# Designing a minibinder against a DUF1566 domain-containing protein

The target was a DUF1566 domain-containing protein from a Myxococcales bacterium.

Target sequence: MTRRAATAAALLLLPGLVRADAPTGQYEAYLSTQITISDAKTHLQWTRAVPAGQQSLSQIVCSTRLPSVRELATLLDNEPATVYDDKGLPQRIYIDTNAFPGTPRGNFWTSTATPEGKVFVVNFGTGEISLVDPAVTKAHVRCVVNY

Starting binder sequence: MSVKEKREKLKEKIKELRKKNKKNRSEATDIVLISLLFLVDFLEFPDIFDELADQLEEWVEELREEGTITDEAADEAYDIVDEAREVVERLRRQ

Folding the sequences together gives this model.
Amino acid sequence: MTRRAATAAALLLLPGLVRADAPTGQYEAYLSTQITISDAKTHLQWTRAVPAGQQSLSQIVCSTRLPSVRELATLLDNEPATVYDDKGLPQRIYIDTNAFPGTPRGNFWTSTATPEGKVFVVNFGTGEISLVDPAVTKAHVRCVVNY
Amino acid sequence: MSVKEKREKLKEKIKELRKKNKKNRSEATDIVLISLLFLVDFLEFPDIFDELADQLEEWVEELREEGTITDEAADEAYDIVDEAREVVERLRRQ
Repeated sequence: MTRRAATAAALLLLPGLVRADAPTGQYEAYLSTQITISDAKTHLQWTRAVPAGQQSLSQIVCSTRLPSVRELATLLDNEPATVYDDKGLPQRIYIDTNAFPGTPRGNFWTSTATPEGKVFVVNFGTGEISLVDPAVTKAHVRCVVNY
Repeated sequence: MSVKEKREKLKEKIKELRKKNKKNRSEATDIVLISLLFLVDFLEFPDIFDELADQLEEWVEELREEGTITDEAADEAYDIVDEAREVVERLRRQ
């Protein structure tokens, strides 16, 4: 019996270990102890945790980089999961909650801007992409890097 | 030195290790180093940082024990986590 595991792909060769599956096969096998998610279809690696609060674009920190709207949209899941709001009411969320637990239902910043200075955001609570004015908007952040 | 300056120093160390690792072509090591880049984004969030740092060290030790990464790579990762923890600890005391 192993008390620790390397990666979920390696662990599938060991008895008694559980592999977490992405709904579409998009994410490589991962353990609950990993703080990153690897997307094999896009060759992108994502931070798994995000700060709970929303921040202005100028406040966010990505030691790697912000995703483009095209990249972030690849995390939208057309089979939404159920999460519960502060009042205990069920809500939809359009992301794999096993891969990305605790993802807030709101807008997430992208690096994609229009020439007029508006910025695309992706909302995982609605599955929608929209444009916002970064001067007056706060949103969440999920950083990304190529691997 | 400010948190921002400390984060930039940590980022530079991690990026240099990633350059060295490209010569070794260890994918597992690169994922650990990317995880460290993500970890240093949470220096100003001490509670979530502590949880993520503990998770990352547990995962690094699992990789070391299985031979998936070298002892050197694991030690380099632990050193960076320790340095980041010192930054967070100083923030707590202020």

All structures and binding outcomes here were predicted by computation, and none was measured.

## Helix 2 and its neighbours on helix 3

The first mutant combined Phe38Arg and Glu61Trp, and its affinity for the target was predicted to fall steeply. Binder Phe38, on helix 2, had nestled among target Thr36, Gln45, Trp46, Thr47, Thr64, Cys143 and Val144, whereas binder Glu61, on helix 3, had made no lasting contact. The mutant could not be placed reliably on the target. Burying a charge in place of an aromatic ring was the likelier cause, although the mutations were not tested separately. The starting design remained the running best.

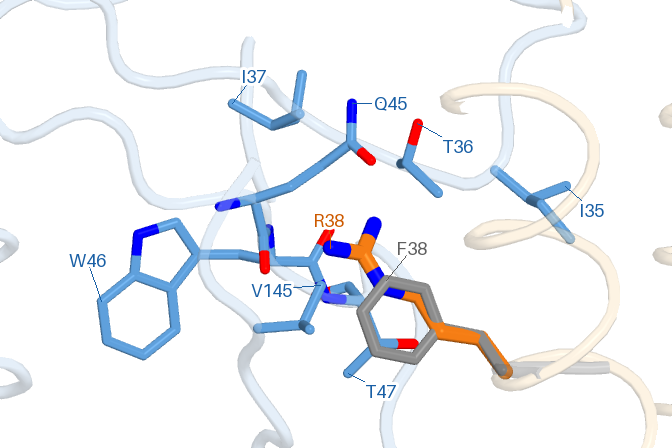
Phe38Arg overlaid on the earlier pose, with the old side chain in gray, the new one in orange and target residues, including Thr36, Gln45, Trp46 and Thr47, in blue. Only one of the repeated predictions is pictured each time, with dashes for its possible hydrogen bonds; the description keeps to bonds found in a majority of the models.

With Leu37Ala, the modelled binder appeared to bind far less tightly. Leu37 on helix 2 had rested against target loop residues Ser63 and Thr64, and shortening it left no dependable binding mode. Alanine probably lacked the reach to cover that loop.

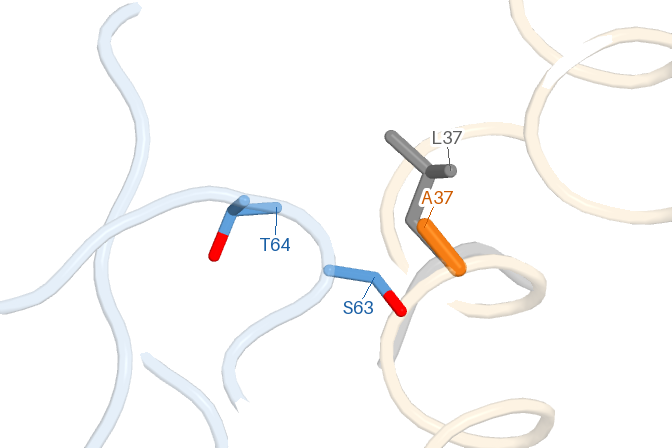
Leu37Ala overlaid on the earlier pose, beside target Ser63 and Thr64.

For Glu58Phe with Leu63Gly, both on helix 3, the prediction amounted to a neutral change. Binder Glu58 had touched target Thr33, a contact that phenylalanine did not keep, and binder position 63 had no steady partner before or after. Binder Leu56 also lost its packing against target Ile35. These contacts therefore seemed dispensable, but the mutations were not carried forward.

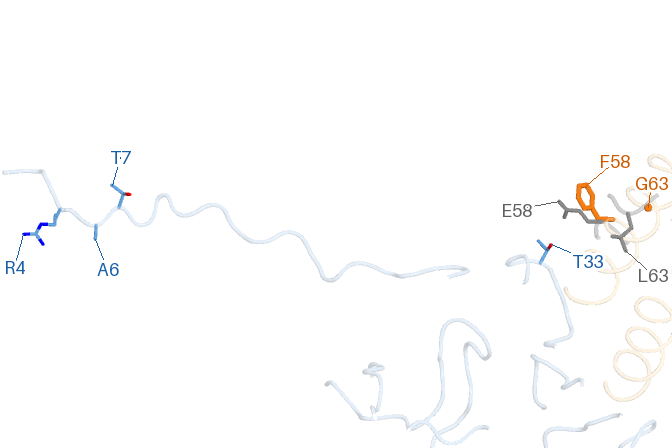
Glu58Phe and Leu63Gly, with target Arg4, Ala6, Thr7 and Thr33.

The predicted affinity conferred by Leu39Phe and Glu66Asp trailed that of the running best. Position 39 on helix 2 only grazed target Ile35 with either side chain, while Asp66 on helix 3 gave up a glancing contact with target Arg4. Elsewhere, binder Ser35 gained a hydrogen bond to target Thr36, and binder Phe38 and Glu44 gained packing against target Val145 and Val61, respectively. However, binder Arg7 left target Val61, and binder Leu37 left target Ser63 and Thr64. The losses along this loop may have outweighed the gains.

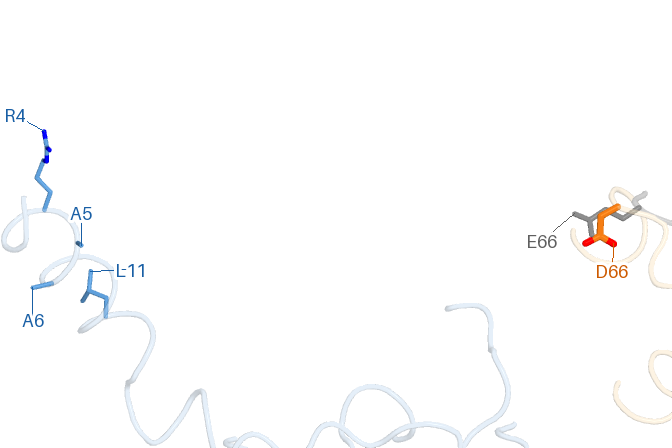
Glu66Asp, with target Arg4, Ala5, Ala6 and Leu11.

Judged against the running best, Leu37Lys with Glu61Arg conferred greatly diminished binding in the prediction. No convincing complex emerged. Since binder Glu61 had no steady target partner, suspicion fell on the loss of leucine packing against target Ser63 and Thr64. Together with Leu37Ala, this suggested that the site needed both bulk and nonpolar character, though a contribution from Arg61 could not be excluded.

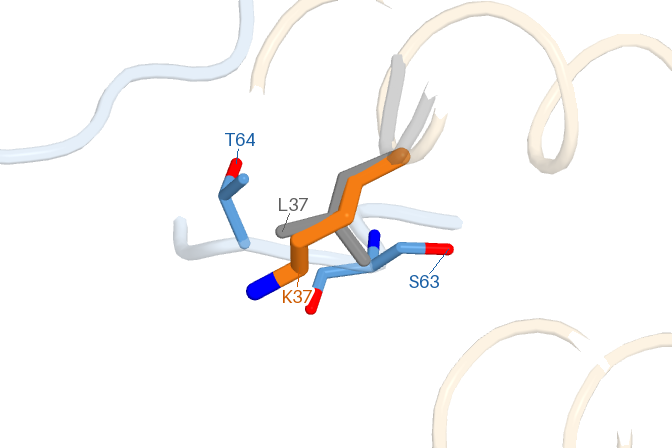
Leu37Lys overlaid on the earlier pose, beside target Ser63 and Thr64.

When Leu39Tyr was present, the binder's hold on the target was expected to loosen sharply. Leucine had merely brushed target Ile35, yet the mutant had no reliable placement, so direct contacts did not explain the result. Both mutants with an aromatic residue here fared worse, perhaps because a ring disturbed the packing of the binder's own helices.

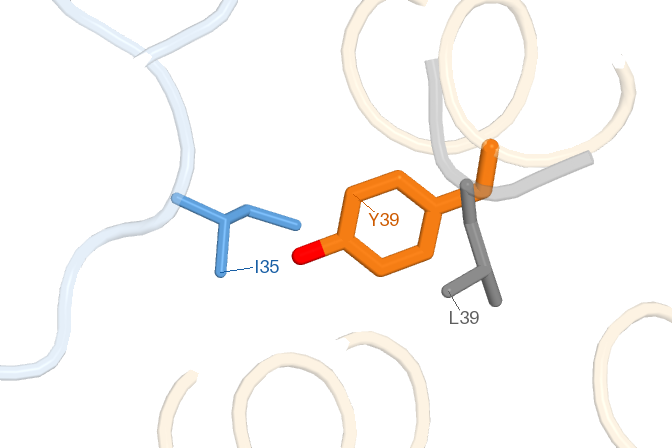
Leu39Tyr, with target Ile35.

With Phe38Tyr and Asp41Leu together, affinity was predicted to drop steeply. Asp41 on helix 2 had lain against target Val61, Cys62 and Ser63, hydrogen bonding to both the backbone and the side chain of that serine. A leucine side chain could not form those bonds, and tyrosine brought a hydroxyl into the crowded surroundings of binder Phe38. Either mutation could have explained why no well-defined complex was found.

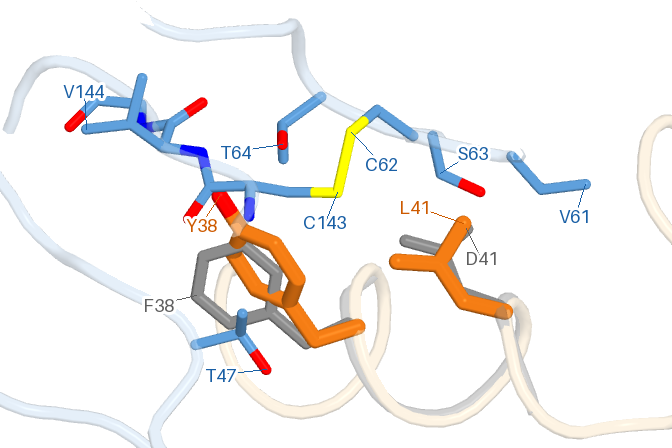
Phe38Tyr and Asp41Leu overlaid on the earlier pose, with target Thr47, Val61 to Thr64 and Cys143 to Val145.

## The nonpolar surface around target Ala49

With Phe42Ile, the modelled binder appeared to bind much less tightly. The ring of Phe42 on helix 2 had covered target Ala49, Val50 and Pro51, whereas the mutant's position on the target was uncertain. Hydrophobicity alone seemed insufficient, since a shorter, branched side chain could not offer the same flat face to the loop.

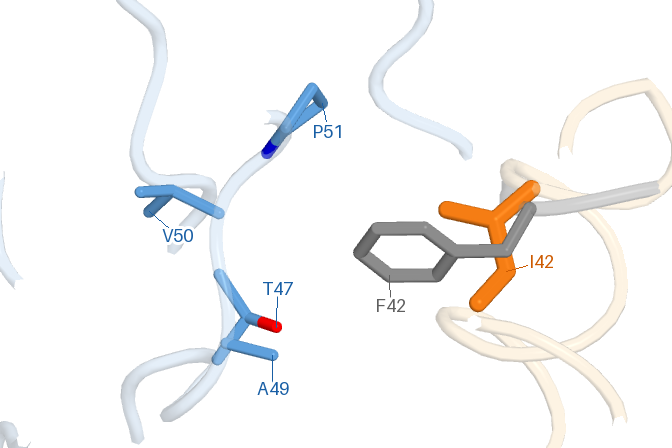
Phe42Ile overlaid on the earlier pose, with target Thr47, Ala49, Val50 and Pro51.

For Leu52Glu, the computed result was a major setback. Leu52 on helix 3 had bridged target Ile35 and Ala49, and the mutant yielded no trustworthy complex. A carboxylate between these nonpolar residues would probably have shed water without gaining a polar partner in return.

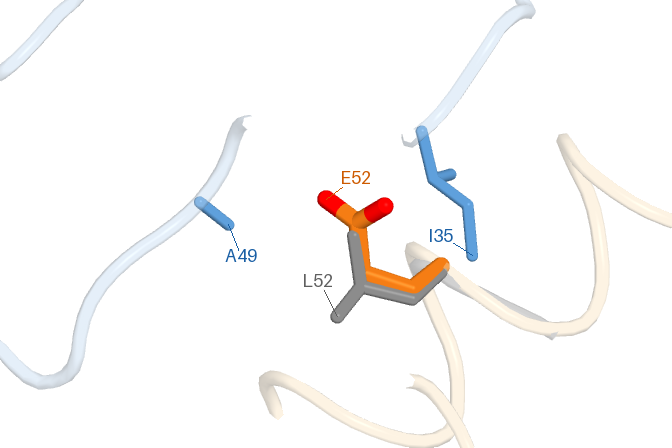
Leu52Glu overlaid on the earlier pose, with target Ile35 and Ala49.

The predicted affinity conferred by Phe42Ile with Glu58Gln fell far short of the running best's. Neither the packing on target Ala49 to Pro51 nor the contact of binder position 58 with target Thr33 could be modelled with confidence. Phe42Ile alone had already caused such a loss, and Glu58Gln did not rescue it.

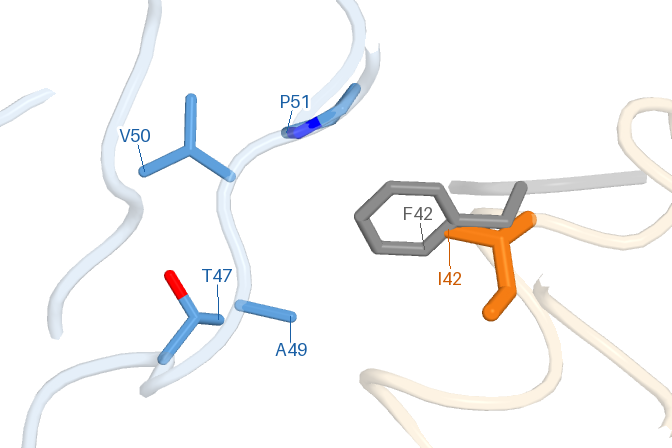
Phe42Ile in the double mutant, with target Thr47, Ala49, Val50 and Pro51.

Judged against the running best, Phe42Tyr conferred much weaker predicted binding. Tyrosine preserved the ring that had covered target Ala49, Val50 and Pro51, yet no settled binding mode remained. Its hydroxyl may have lacked room or a hydrogen bonding partner. With isoleucine also disfavored, the site seemed sensitive to both shape and polarity.

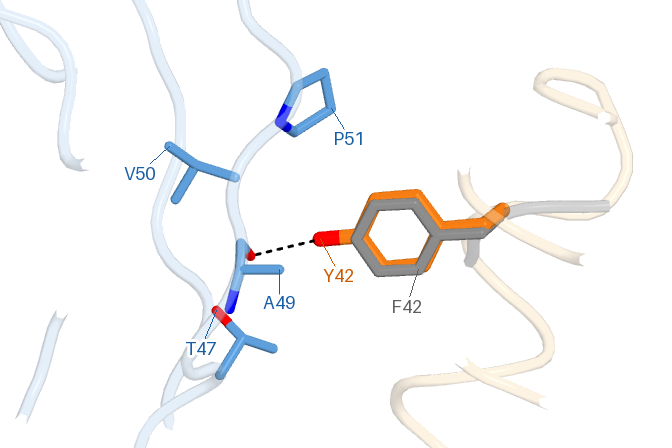
Phe42Tyr, with target Thr47, Ala49, Val50 and Pro51.

## The edges of the interface

With Lys15His present, the binder's grip was expected to stay about the same. Neither side chain at this helix 1 position made a persistent target contact, which fitted the neutral result. The starting design was still the running best.

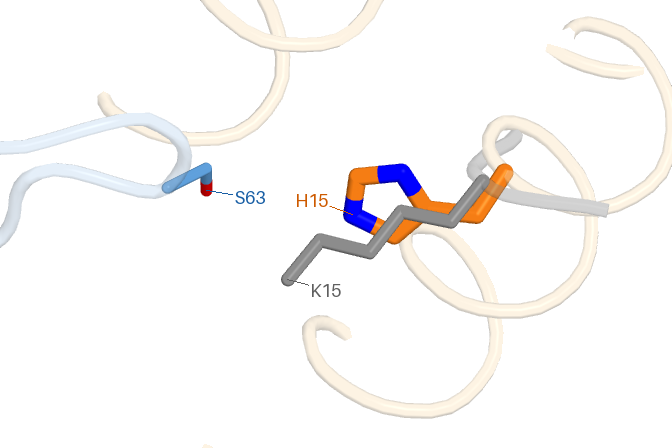
Lys15His, with target Ser63.

In the case of Phe45Tyr, affinity for the target was predicted to increase. Phe45, in the binder loop between helices 2 and 3, had leaned on target Pro51. Tyrosine kept that contact and added a hydrogen bond to target Gln55. The same added hydroxyl that had been costly at binder position 42 found a partner here, which probably explained the gain. This mutant became the running best.

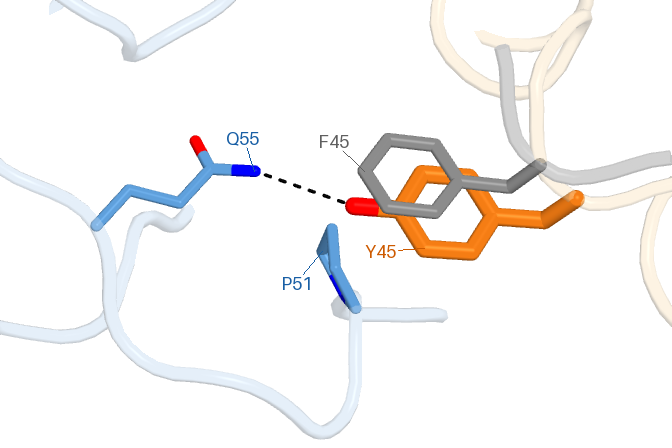
Phe45Tyr, with target Pro51 and Gln55.

With Trp59Phe added, the modelled binder appeared to bind more tightly. Trp59 on helix 3 had packed against target Thr33 and Gln34 in the starting design, but in the running best it only skimmed target Arg3 and Leu31. Phenylalanine settled against target Leu31, Thr33 and Gln34, suggesting that the smaller ring fitted this loop better. Binder Gln55 also gained contact with target Ile35, although binder Tyr45 lost its hydrogen bond to target Gln55. The new running best carried both Tyr45 and Phe59.

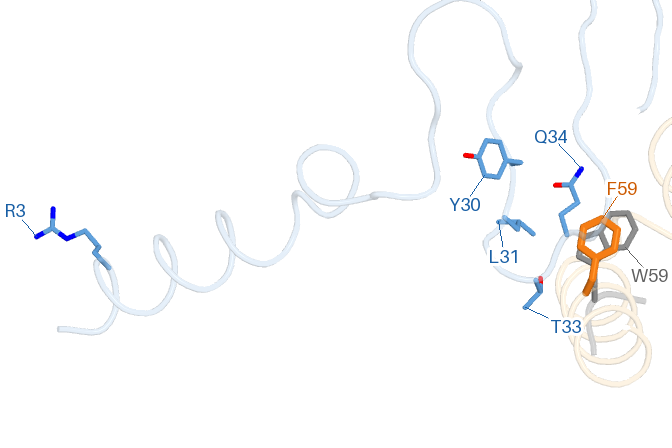
Trp59Phe, with target Arg3, Tyr30, Leu31, Thr33 and Gln34.

## The target loops around Ser63 and Pro51

For Asp41Phe, the predicted verdict was a severe setback. Binder Asp41 had still been packed along target Val61 to Ser63 and hydrogen bonded to Ser63, and its replacement left no credible placement. Both mutants with a nonpolar residue here fared far worse, and this one isolated the position. The loop probably needed a small hydrogen bond acceptor, and aspartate was retained.

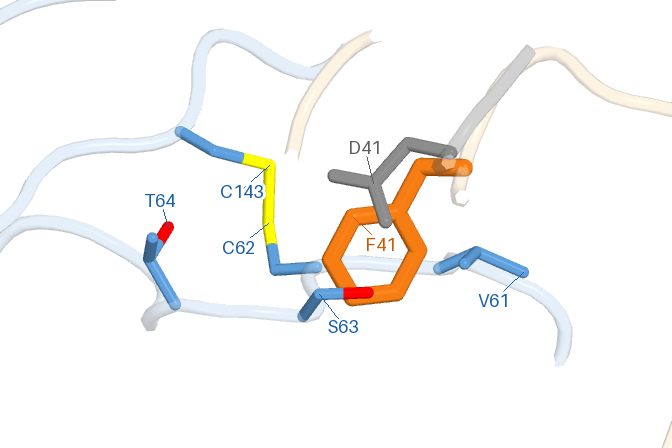
Asp41Phe overlaid on the earlier pose, with target Val61 to Thr64 and Cys143.

The predicted affinity conferred by Tyr45Glu and Ile48Gln exceeded that of the running best. Ile48 on helix 3 had made no stable target contact, but glutamine hydrogen bonded to the backbone of target Val50 and Ala52 and lay against Pro51. Binder Glu45 only grazed target Pro51 and Gln55, giving up the packing that tyrosine had made on the proline. Elsewhere, binder Gln55 gained a hydrogen bond to the backbone of target Ser32, and binder Arg18 lost one to the backbone of target Asn146. An amide was a plausible match for exposed loop backbone, but neither mutation was tested alone, so the gain belonged to the pair. Both were carried forward.

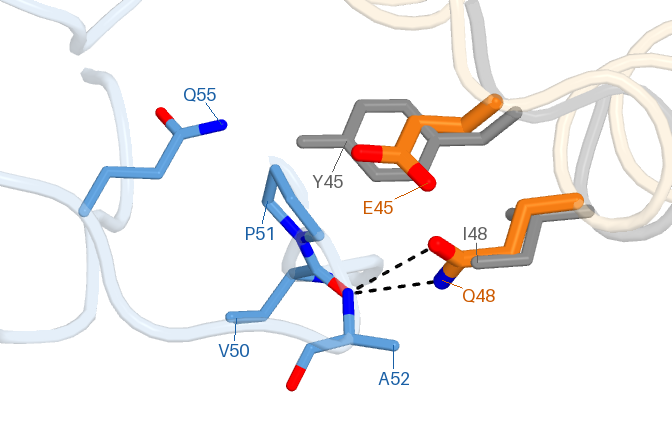
Ile48Gln and Tyr45Glu, with target Val50, Pro51, Ala52 and Gln55.

## The interface as a whole

The best design overall differed from the start by Phe45Glu, Ile48Gln and Trp59Phe. It was predicted to bind far better than the starting design, and its interface was modelled with confidence.

Final binder sequence: MSVKEKREKLKEKIKELRKKNKKNRSEATDIVLISLLFLVDFLEEPDQFDELADQLEEFVEELREEGTITDEAADEAYDIVDEAREVVERLRRQ

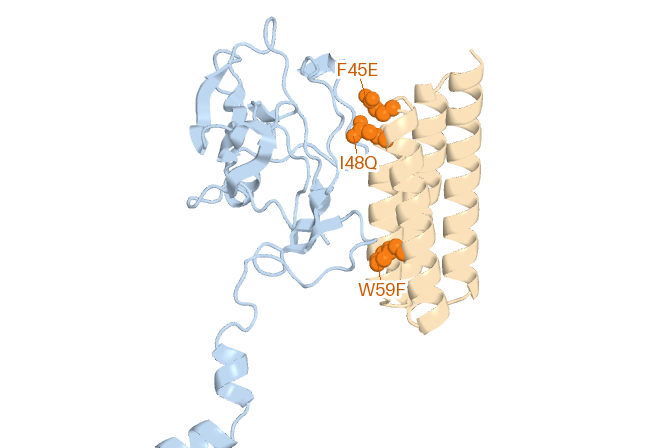
The final complex, with the target in pale blue, the binder in pale orange and the side chains that differ from the start as orange spheres.

The predictions favored a binder that kept its helix 2 core: Leu37 against target Thr64, Phe38 among target Thr36, Trp46, Thr47 and Cys143, Asp41 hydrogen bonded to target Ser63, and Phe42 over target Ala49 to Pro51. The case for Phe38 rested on its contacts and on double mutants only. On helix 3, they favored nonpolar Leu52 against target Ala49, and phenylalanine over tryptophan at position 59, facing target Leu31, Thr33 and Gln34. They also favored Gln48, tested together with Glu45, offering an amide to the backbone on either side of target Pro51.

The changes to avoid in the binder, by these predictions, were a shortened side chain at position 37, a nonpolar one at 41, isoleucine or tyrosine at 42, a negative charge at 52 and tyrosine at 39. Double mutants also cast doubt on lysine at 37, arginine or tyrosine at 38 and phenylalanine at 39. The predicted gains came from leaving the core intact and fitting the surrounding side chains to the target's loops.